Swaps in a nanobody against a Bacteroidales DUF1573 domain-containing protein

Target, the DUF1573 protein or possibly one domain of it: MKRSLTIISALLLASVCAFAQKEFGSARFDNTVYDFGRVNTKDGAVRCSFSVTNIGDEPLNIFAVTTTCSCTNVVWTRKEIAPGEAGTIDVSYSNDEGPYPFDKALNVYLSCMDRPVILHVKGTAYTAKKKKCK

Starting nanobody, numbered sequentially rather than by an antibody scheme: QVQLVESGGGVVQAGGSLRLSCAASGSYFRLILVAWYRQAPGNVRRLVAAIAIETGIPNYEDSVRGRFTISRDNAENTVSLQMNSLKPEDTAIYYCNVRYVSPSTPDYGSSWGQGTQVTVSS

The two are predicted to dock like this:
């Protein structure tokens, strides 16, 4: 009874952790998805930030962050990140593609693993109608 | 599918210089970044320098900053590591790592060289 309950509890915890993965090698992200919600295309660019913590015992570098379109600009910590310290990935989405849902992938290349970590910035763009005139 | 040719290692006296080269070849690929790692006996493999191919932005380990220079040759898919003012503690096997994309394989690719020995004698 007790051993069976322990196994079931461990499996459930593992499933929840796998669904919300934020640790990749020695890198831990605060989030891998940022949702802007509803954004008005007339408000211009929207910005967010991801935090990455070095949870290992070797230096961590963010080598590059690539995007699939010019609508997404990225600035990141260039200095190596010491064990226990954090860096940032700052994202700006131009918000000029028109009034429809968006989901932009970012490929983060780290020193601690060969495959990139995939981040997402998403939301639902809309164009406000003539609020000044009416 | 990306193959690497590493060259330029050898034995040199302290204060000397070496130039490592890493040339990538294959069908229809685009390099994202190239990194040099090194591993001394009994130690883990550690980053030495990296360069993002599209931007030319480099990263350096603190102990080599100012002495080593990583550079790219866009036309040849080649990255070089110029190592100046070499010290005995730079003795290691140096490995080239490339990360790339290919239209025929939507997954991101990574390849490692077989390593080249650098020995700095006092």

Every structure and binding effect described here is a computational prediction, not a measurement.

1. The binder's Leu33, in CDR1, rests against target Phe63. Is p.Leu33Phe predicted to be better, worse or a tie? Result: Worse, by a wide margin. The variant cannot be placed on the target with confidence, which suggests that a rigid aromatic ring is too bulky for the space leucine fills. The starting design remains the current lead.

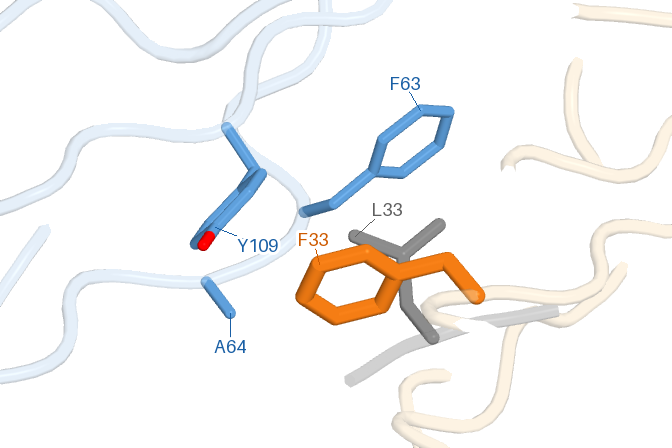
Close-up of p.Leu33Phe, with the old side chain in gray, the new one in orange and target Phe63, Ala64 and Tyr109 in blue. Throughout, dashed lines are the polar contacts of just the one model drawn; the text follows the consensus of the predictions, so the two can differ.

2. The binder's Tyr28, in CDR1, has no stable target contact, while Ile57, in CDR2, lies against target Arg78. Can I order p.Tyr28Ser + p.Ile57Val without worrying about losing binding? Result: Yes, binding is predicted to improve, and this becomes the current lead. Ser28 stays off the target, and Val57 now meets target Trp76. Binder Asp107 gains a salt bridge to target Arg115, and binder Asp62 no longer sits near the like-charged target Glu80. These changes may outweigh the hydrogen bonds lost by binder Asn59 and Trp112, though neither swap can be credited alone.

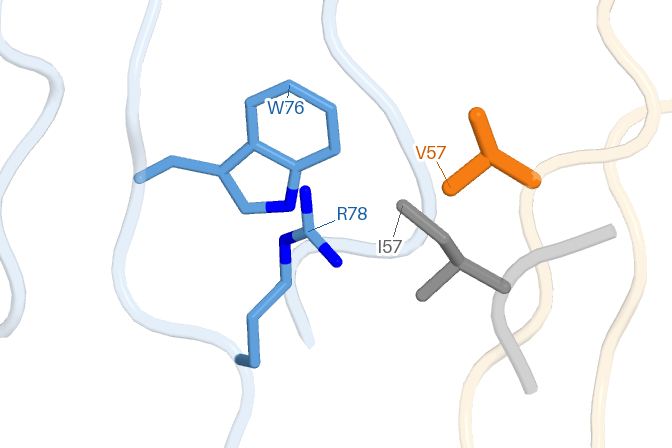
Close-up of p.Ile57Val with target Trp76 and Arg78.

3. In the binder's CDR3, Arg99 touches target Phe63 and Asp114 and hydrogen-bonds to the target backbone at Leu110 and Met113. Binder Tyr108 lies against target Arg115 and Pro116. Might p.Arg99Leu + p.Tyr108Arg bind more poorly? Result: Yes, much poorer binding is expected, and both swaps are dropped. No reliable bound arrangement emerges. Leucine cannot make arginine's side-chain hydrogen bonds, and the new Arg108 may repel target Arg115, but this step cannot separate their effects.

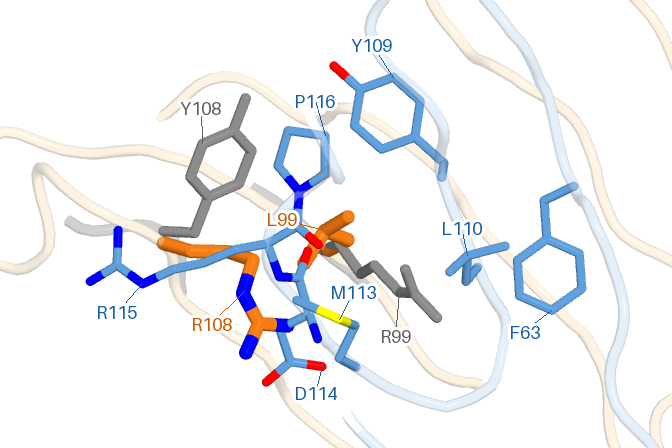
The p.Arg99Leu + p.Tyr108Arg variant laid onto the earlier design's pose, with target residues including Phe63, Asp114, Arg115 and Pro116.

4. Say we engineer p.Arg99Lys into the binder, keeping a positive charge where arginine meets target Phe63 and the loop from Leu110 to Asp114. Gain, loss or no real change? Result: A predicted loss, so Arg99 stays. Lys99 touches target Tyr109 and forms a salt bridge and a backbone hydrogen bond with target Asp114, but leaves target Phe63, Leu110 and Met113. Binder Asp107 also loses its salt bridge. Charge alone apparently does not reproduce the fit of arginine's flat, branched tip.

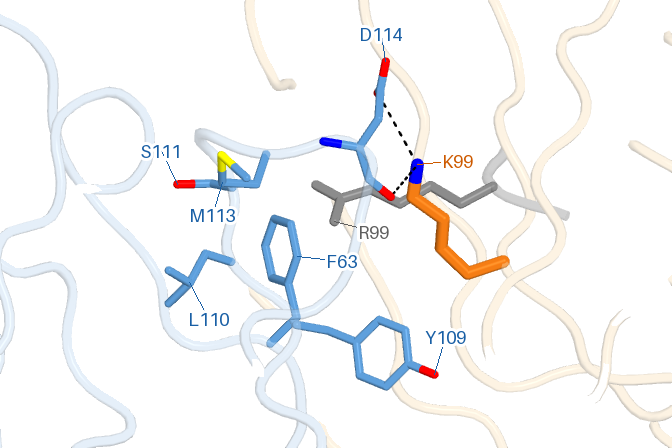
Close-up of p.Arg99Lys with target Phe63, Tyr109, Leu110, Ser111, Met113 and Asp114.

5. Binder Leu33 contacts target Phe63, and binder Tyr108 contacts target Arg115 and Pro116. Does p.Leu33Ile + p.Tyr108Glu lose affinity? Result: Yes, predicted affinity falls sharply, and neither swap is kept. Ile33 touches target Phe63 and Tyr109. Glu108 hydrogen-bonds to target Tyr109 and keeps target Pro116, but leaves Arg115. Trading a broad ring for a negative charge near target Asp114 may be costly, as may isoleucine's different branching.

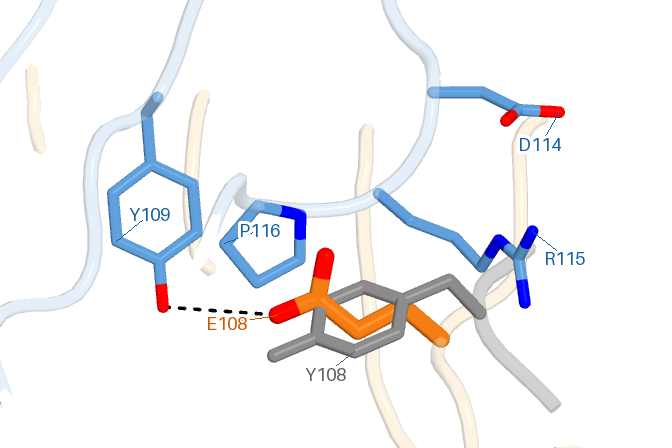
Close-up of p.Tyr108Glu with target Tyr109, Asp114, Arg115 and Pro116.

6. The binder's Pro58, in CDR2, only grazes target Arg78. Would p.Pro58Thr hurt how the binder sticks? Result: No, it is predicted to help, and it joins the current lead. Thr58 makes a hydrogen bond through its backbone to target Arg78. Binder Thr55 and Val57 now reach target Thr66, and binder Tyr37 reaches target Phe63. Replacing proline frees a backbone NH and relaxes the chain, which probably lets CDR2 settle closer.

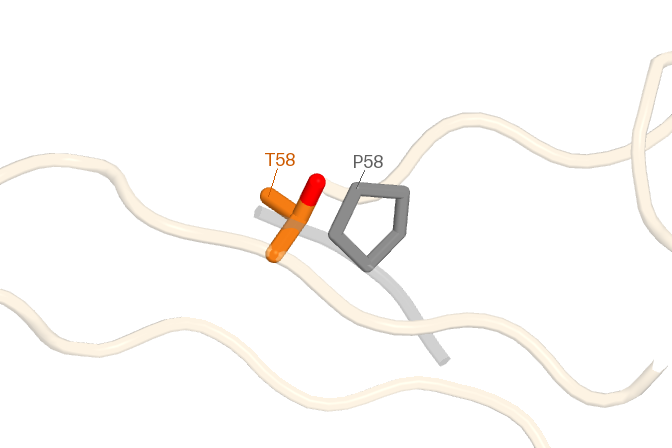
Close-up of p.Pro58Thr, with no target residue near enough to be drawn.

7. The binder's Asn59, in CDR2, leans on target Arg78 and hydrogen-bonds to the target backbone at Ile62 and Arg78. Binder Arg99 has its earlier contacts plus a salt bridge to target Asp114. Is p.Asn59Phe + p.Arg99Tyr better, worse or a tie? Result: Far worse in the prediction, so the current lead stands. No dependable complex is found. Two bulky rings probably fit poorly where polar side chains reach the target backbone, though either could be mainly responsible.

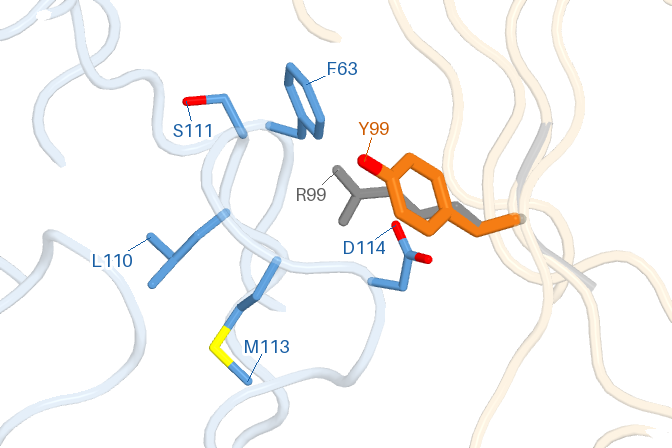
The variant carrying p.Arg99Tyr laid onto the earlier design's pose, with target Phe63, Leu110, Ser111, Met113 and Asp114.

8. Binder Asn59 bridges the backbones of target Ile62 and Arg78, while Pro106, in CDR3, just brushes target Arg115. Can I order p.Asn59Tyr + p.Pro106Asn without risking binding? Result: No, predicted binding drops steeply, and the pair is discarded. Tyr59 hydrogen-bonds to target Asn61 instead, and Asn106 finds no lasting partner. The binder also loses packing against target Phe63, Thr66 and Tyr109. The larger tyrosine may push the surfaces apart, or CDR3 may loosen without its proline.

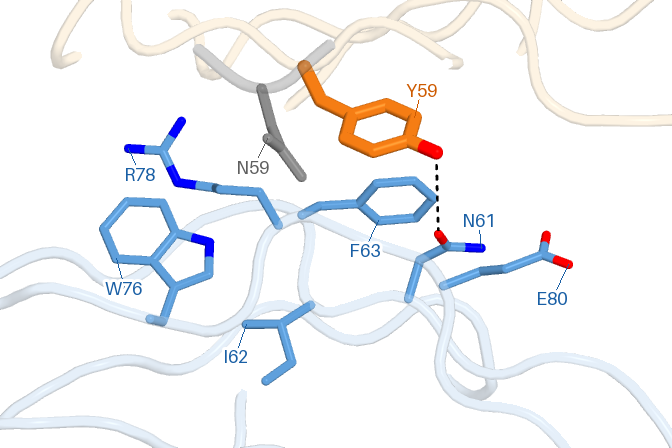
Close-up of p.Asn59Tyr with target residues including Asn61, Ile62, Phe63 and Arg78.

9. Binder Arg99 spans target Phe63 and the loop from Leu110 to Asp114. Might p.Arg99Asn be expected to bind more poorly? Result: Yes, far poorer binding is predicted, and arginine is retained. The binder adopts a different pose, with Asn99 hydrogen-bonding to target Thr66 and touching target Tyr109. A short polar side chain seems to offer neither the reach nor the nonpolar surface to hold the original arrangement.

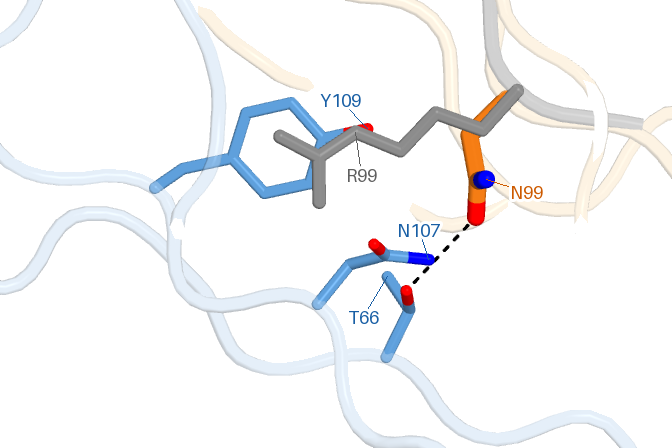
Close-up of p.Arg99Asn with the old binder laid onto the new pose, showing target Thr66, Asn107 and Tyr109.

10. The binder's Thr55, in CDR2, touches target Thr66, and its Arg99 engages target Phe63 and the Asp114 loop. Say we introduce p.Thr55Gln + p.Arg99Leu. Gain, loss or no real change? Result: No real change is predicted, and the current lead is kept. Gln55 still touches target Thr66, while Leu99 rests on target Tyr109 and Asp114 without arginine's polar bonds. Nonpolar packing may compensate, or Gln55 may offset a loss. Arginine is therefore not indispensable here, which casts suspicion on p.Tyr108Arg in step 3, although the backgrounds differ.

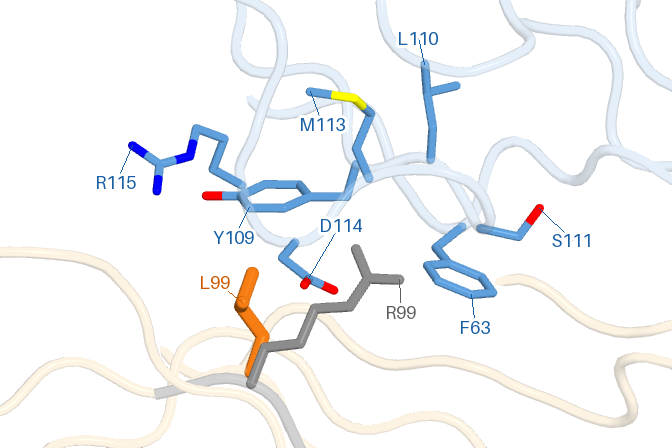
Close-up of p.Arg99Leu with target residues including Phe63, Tyr109 and Asp114.

11. Binder Leu33 now sits against two target rings, Phe63 and Tyr109. Does p.Leu33Gln lose affinity? Result: Yes, a large loss is predicted, so leucine stays. The variant has no trustworthy placement on the target. A polar amide is probably a poor match for this aromatic patch. Together with step 1, this suggests that the position needs both nonpolar character and moderate size.

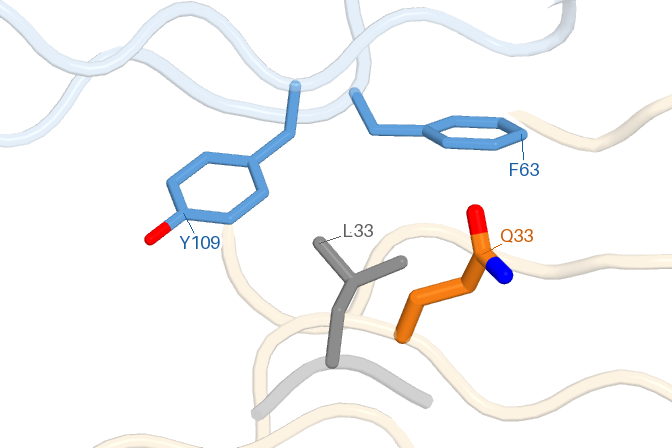
Close-up of p.Leu33Gln with target Phe63 and Tyr109.

12. The binder's Ile32, in CDR1, rests on target Tyr109, while Pro103, in CDR3, has no consistent partner. Would p.Ile32Leu + p.Pro103Leu hurt binding? Result: No, the pair is expected to help, and this becomes the current lead. Leu32 only skims target Tyr109, and Leu103 makes no stable contact. Binder Arg99 adds a hydrogen bond to the backbone of target Ser111 but stops packing against Asp114. Binder Asn59 shifts its bond from the backbone of target Arg78 to the side chain. The swapped residues' own contacts do not explain the gain.

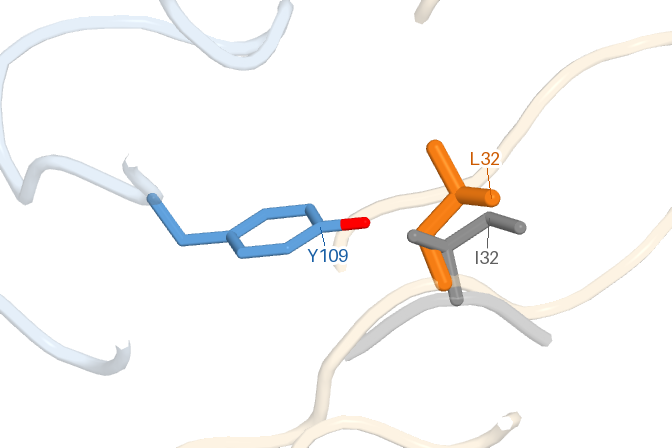
Close-up of p.Ile32Leu with target Tyr109.

13. The binder's Ser110, in CDR3, hydrogen-bonds to target Asp114. Which tag fits p.Ser110Asp: better, worse or tie? Result: Worse, as predicted binding declines, and serine is kept. Asp110 holds no steady contact with the target. The likely reason is that a hydroxyl can donate a hydrogen bond to target Asp114, whereas a second carboxylate cannot and is repelled.

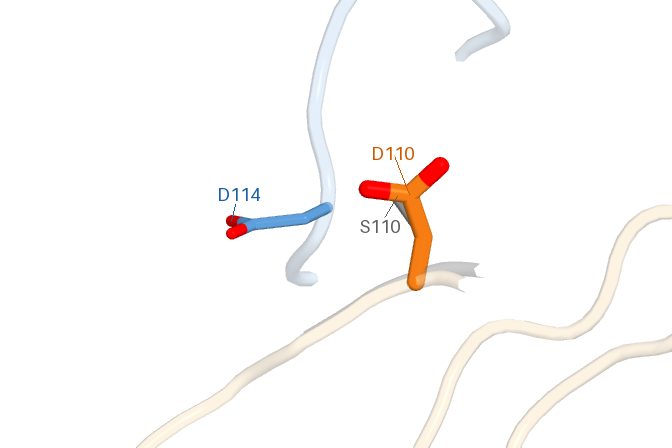
Close-up of p.Ser110Asp with target Asp114.

14. Neither Tyr100 nor Ser102, both in the binder's CDR3, keeps a contact with the target. Can I order p.Tyr100Phe + p.Ser102Asp without worrying about binding? Result: Yes, binding is predicted to hold steady, though the swaps are not carried forward. Neither new residue engages the target, so the lost hydroxyl and added charge probably matter little to the interface.

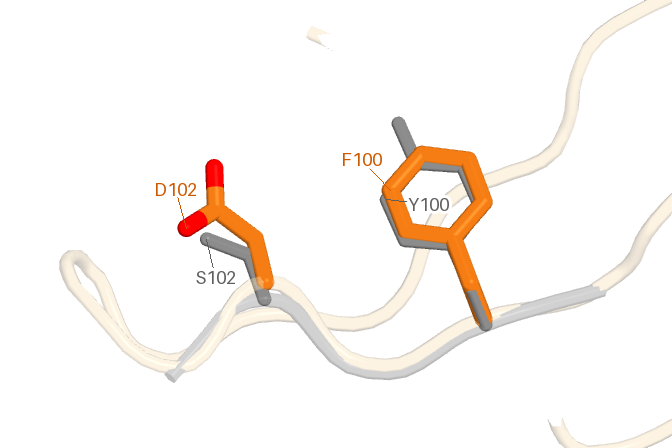
Close-up of p.Tyr100Phe + p.Ser102Asp, with no target residue near enough to be drawn.

15. Binder Ser102 has no regular partner on the target. Might p.Ser102Asp alone bind more poorly? Result: No, similar binding is expected, and the current lead is unchanged. Asp102 again stays off the target. The contrast with step 13 suggests that the cost of a negative charge in CDR3 depends on where it sits.

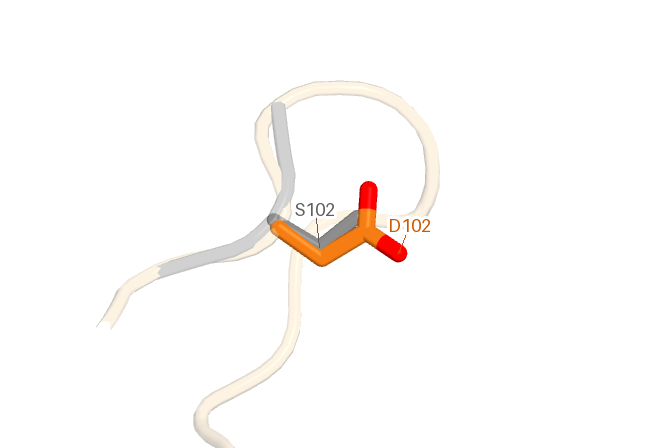
Close-up of p.Ser102Asp, with no target residue close enough to appear.

16. Binder Leu32 lightly touches target Tyr109, and binder Tyr108 lies across target Asp114, Arg115 and Pro116. Does p.Leu32Val + p.Tyr108Gln lose affinity? Result: Yes, computed affinity falls greatly, and both swaps are rejected. Val32 presses against target Tyr109, but Gln108 keeps only target Arg115. Binder Val57 leaves target Thr66, and binder Arg99 loses its bond to target Ser111. Loss of the tyrosine's broad ring is a plausible cause, consistent with steps 3 and 5, but none of these variants isolates it.

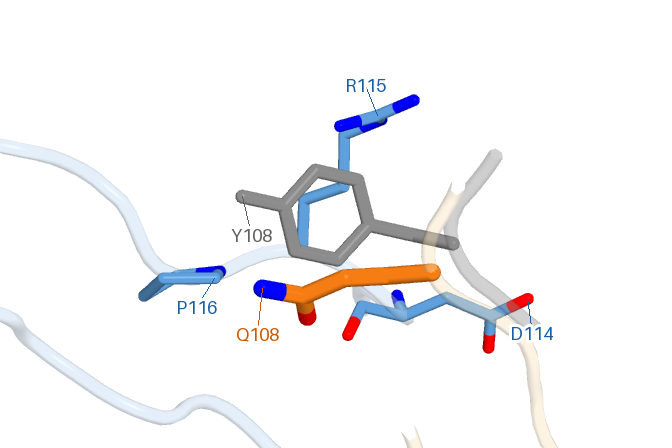
Close-up of p.Tyr108Gln with target Asp114, Arg115 and Pro116.

The best design overall comes from step 12. It carries p.Tyr28Ser + p.Ile32Leu + p.Ile57Val + p.Pro58Thr + p.Pro103Leu and is predicted to bind far better than the start, with a confidently modelled interface.

Final sequence: QVQLVESGGGVVQAGGSLRLSCAASGSSFRLLLVAWYRQAPGNVRRLVAAIAIETGVTNYEDSVRGRFTISRDNAENTVSLQMNSLKPEDTAIYYCNVRYVSLSTPDYGSSWGQGTQVTVSS

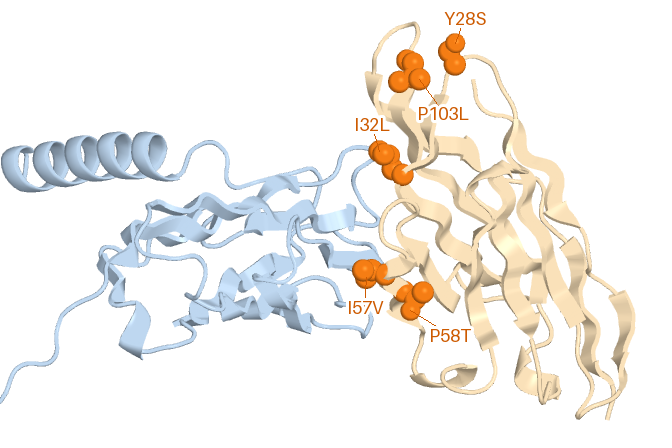
The whole final complex, with the target in pale blue, the binder in pale orange and side chains that differ from the start as orange spheres.

What does this target want from a binder? The predictions favor a snug, largely nonpolar surface around target Phe63, supplied by binder Leu33, Ala35, Tyr37, Leu47 and Ala50. Leucine suits binder position 33, where it also meets target Tyr109. In CDR2, they favor Val57 against target Thr66 and Trp76, threonine over proline at 58 for a backbone bond to target Arg78, and a compact Asn59 bonding to target Ile62 and Arg78.

CDR3 holds the target stretch from Leu110 to Pro116. Binder Arg99 supplies hydrogen bonds to its backbone, although leucine ties when paired with Gln55. Binder Asp107 pairs with target Arg115, binder Tyr108 lays a ring across the loop, and binder Ser110 offers a hydroxyl to target Asp114. Binder positions 100 and 102 tolerate the swaps tried.

On the binder, the predictions argue against phenylalanine or glutamine at 33, lysine or asparagine at 99, and aspartate at 110. Less certainly, because the swaps come in pairs, they also disfavor aromatic rings at 59 or 99 and charged or polar replacements for Tyr108.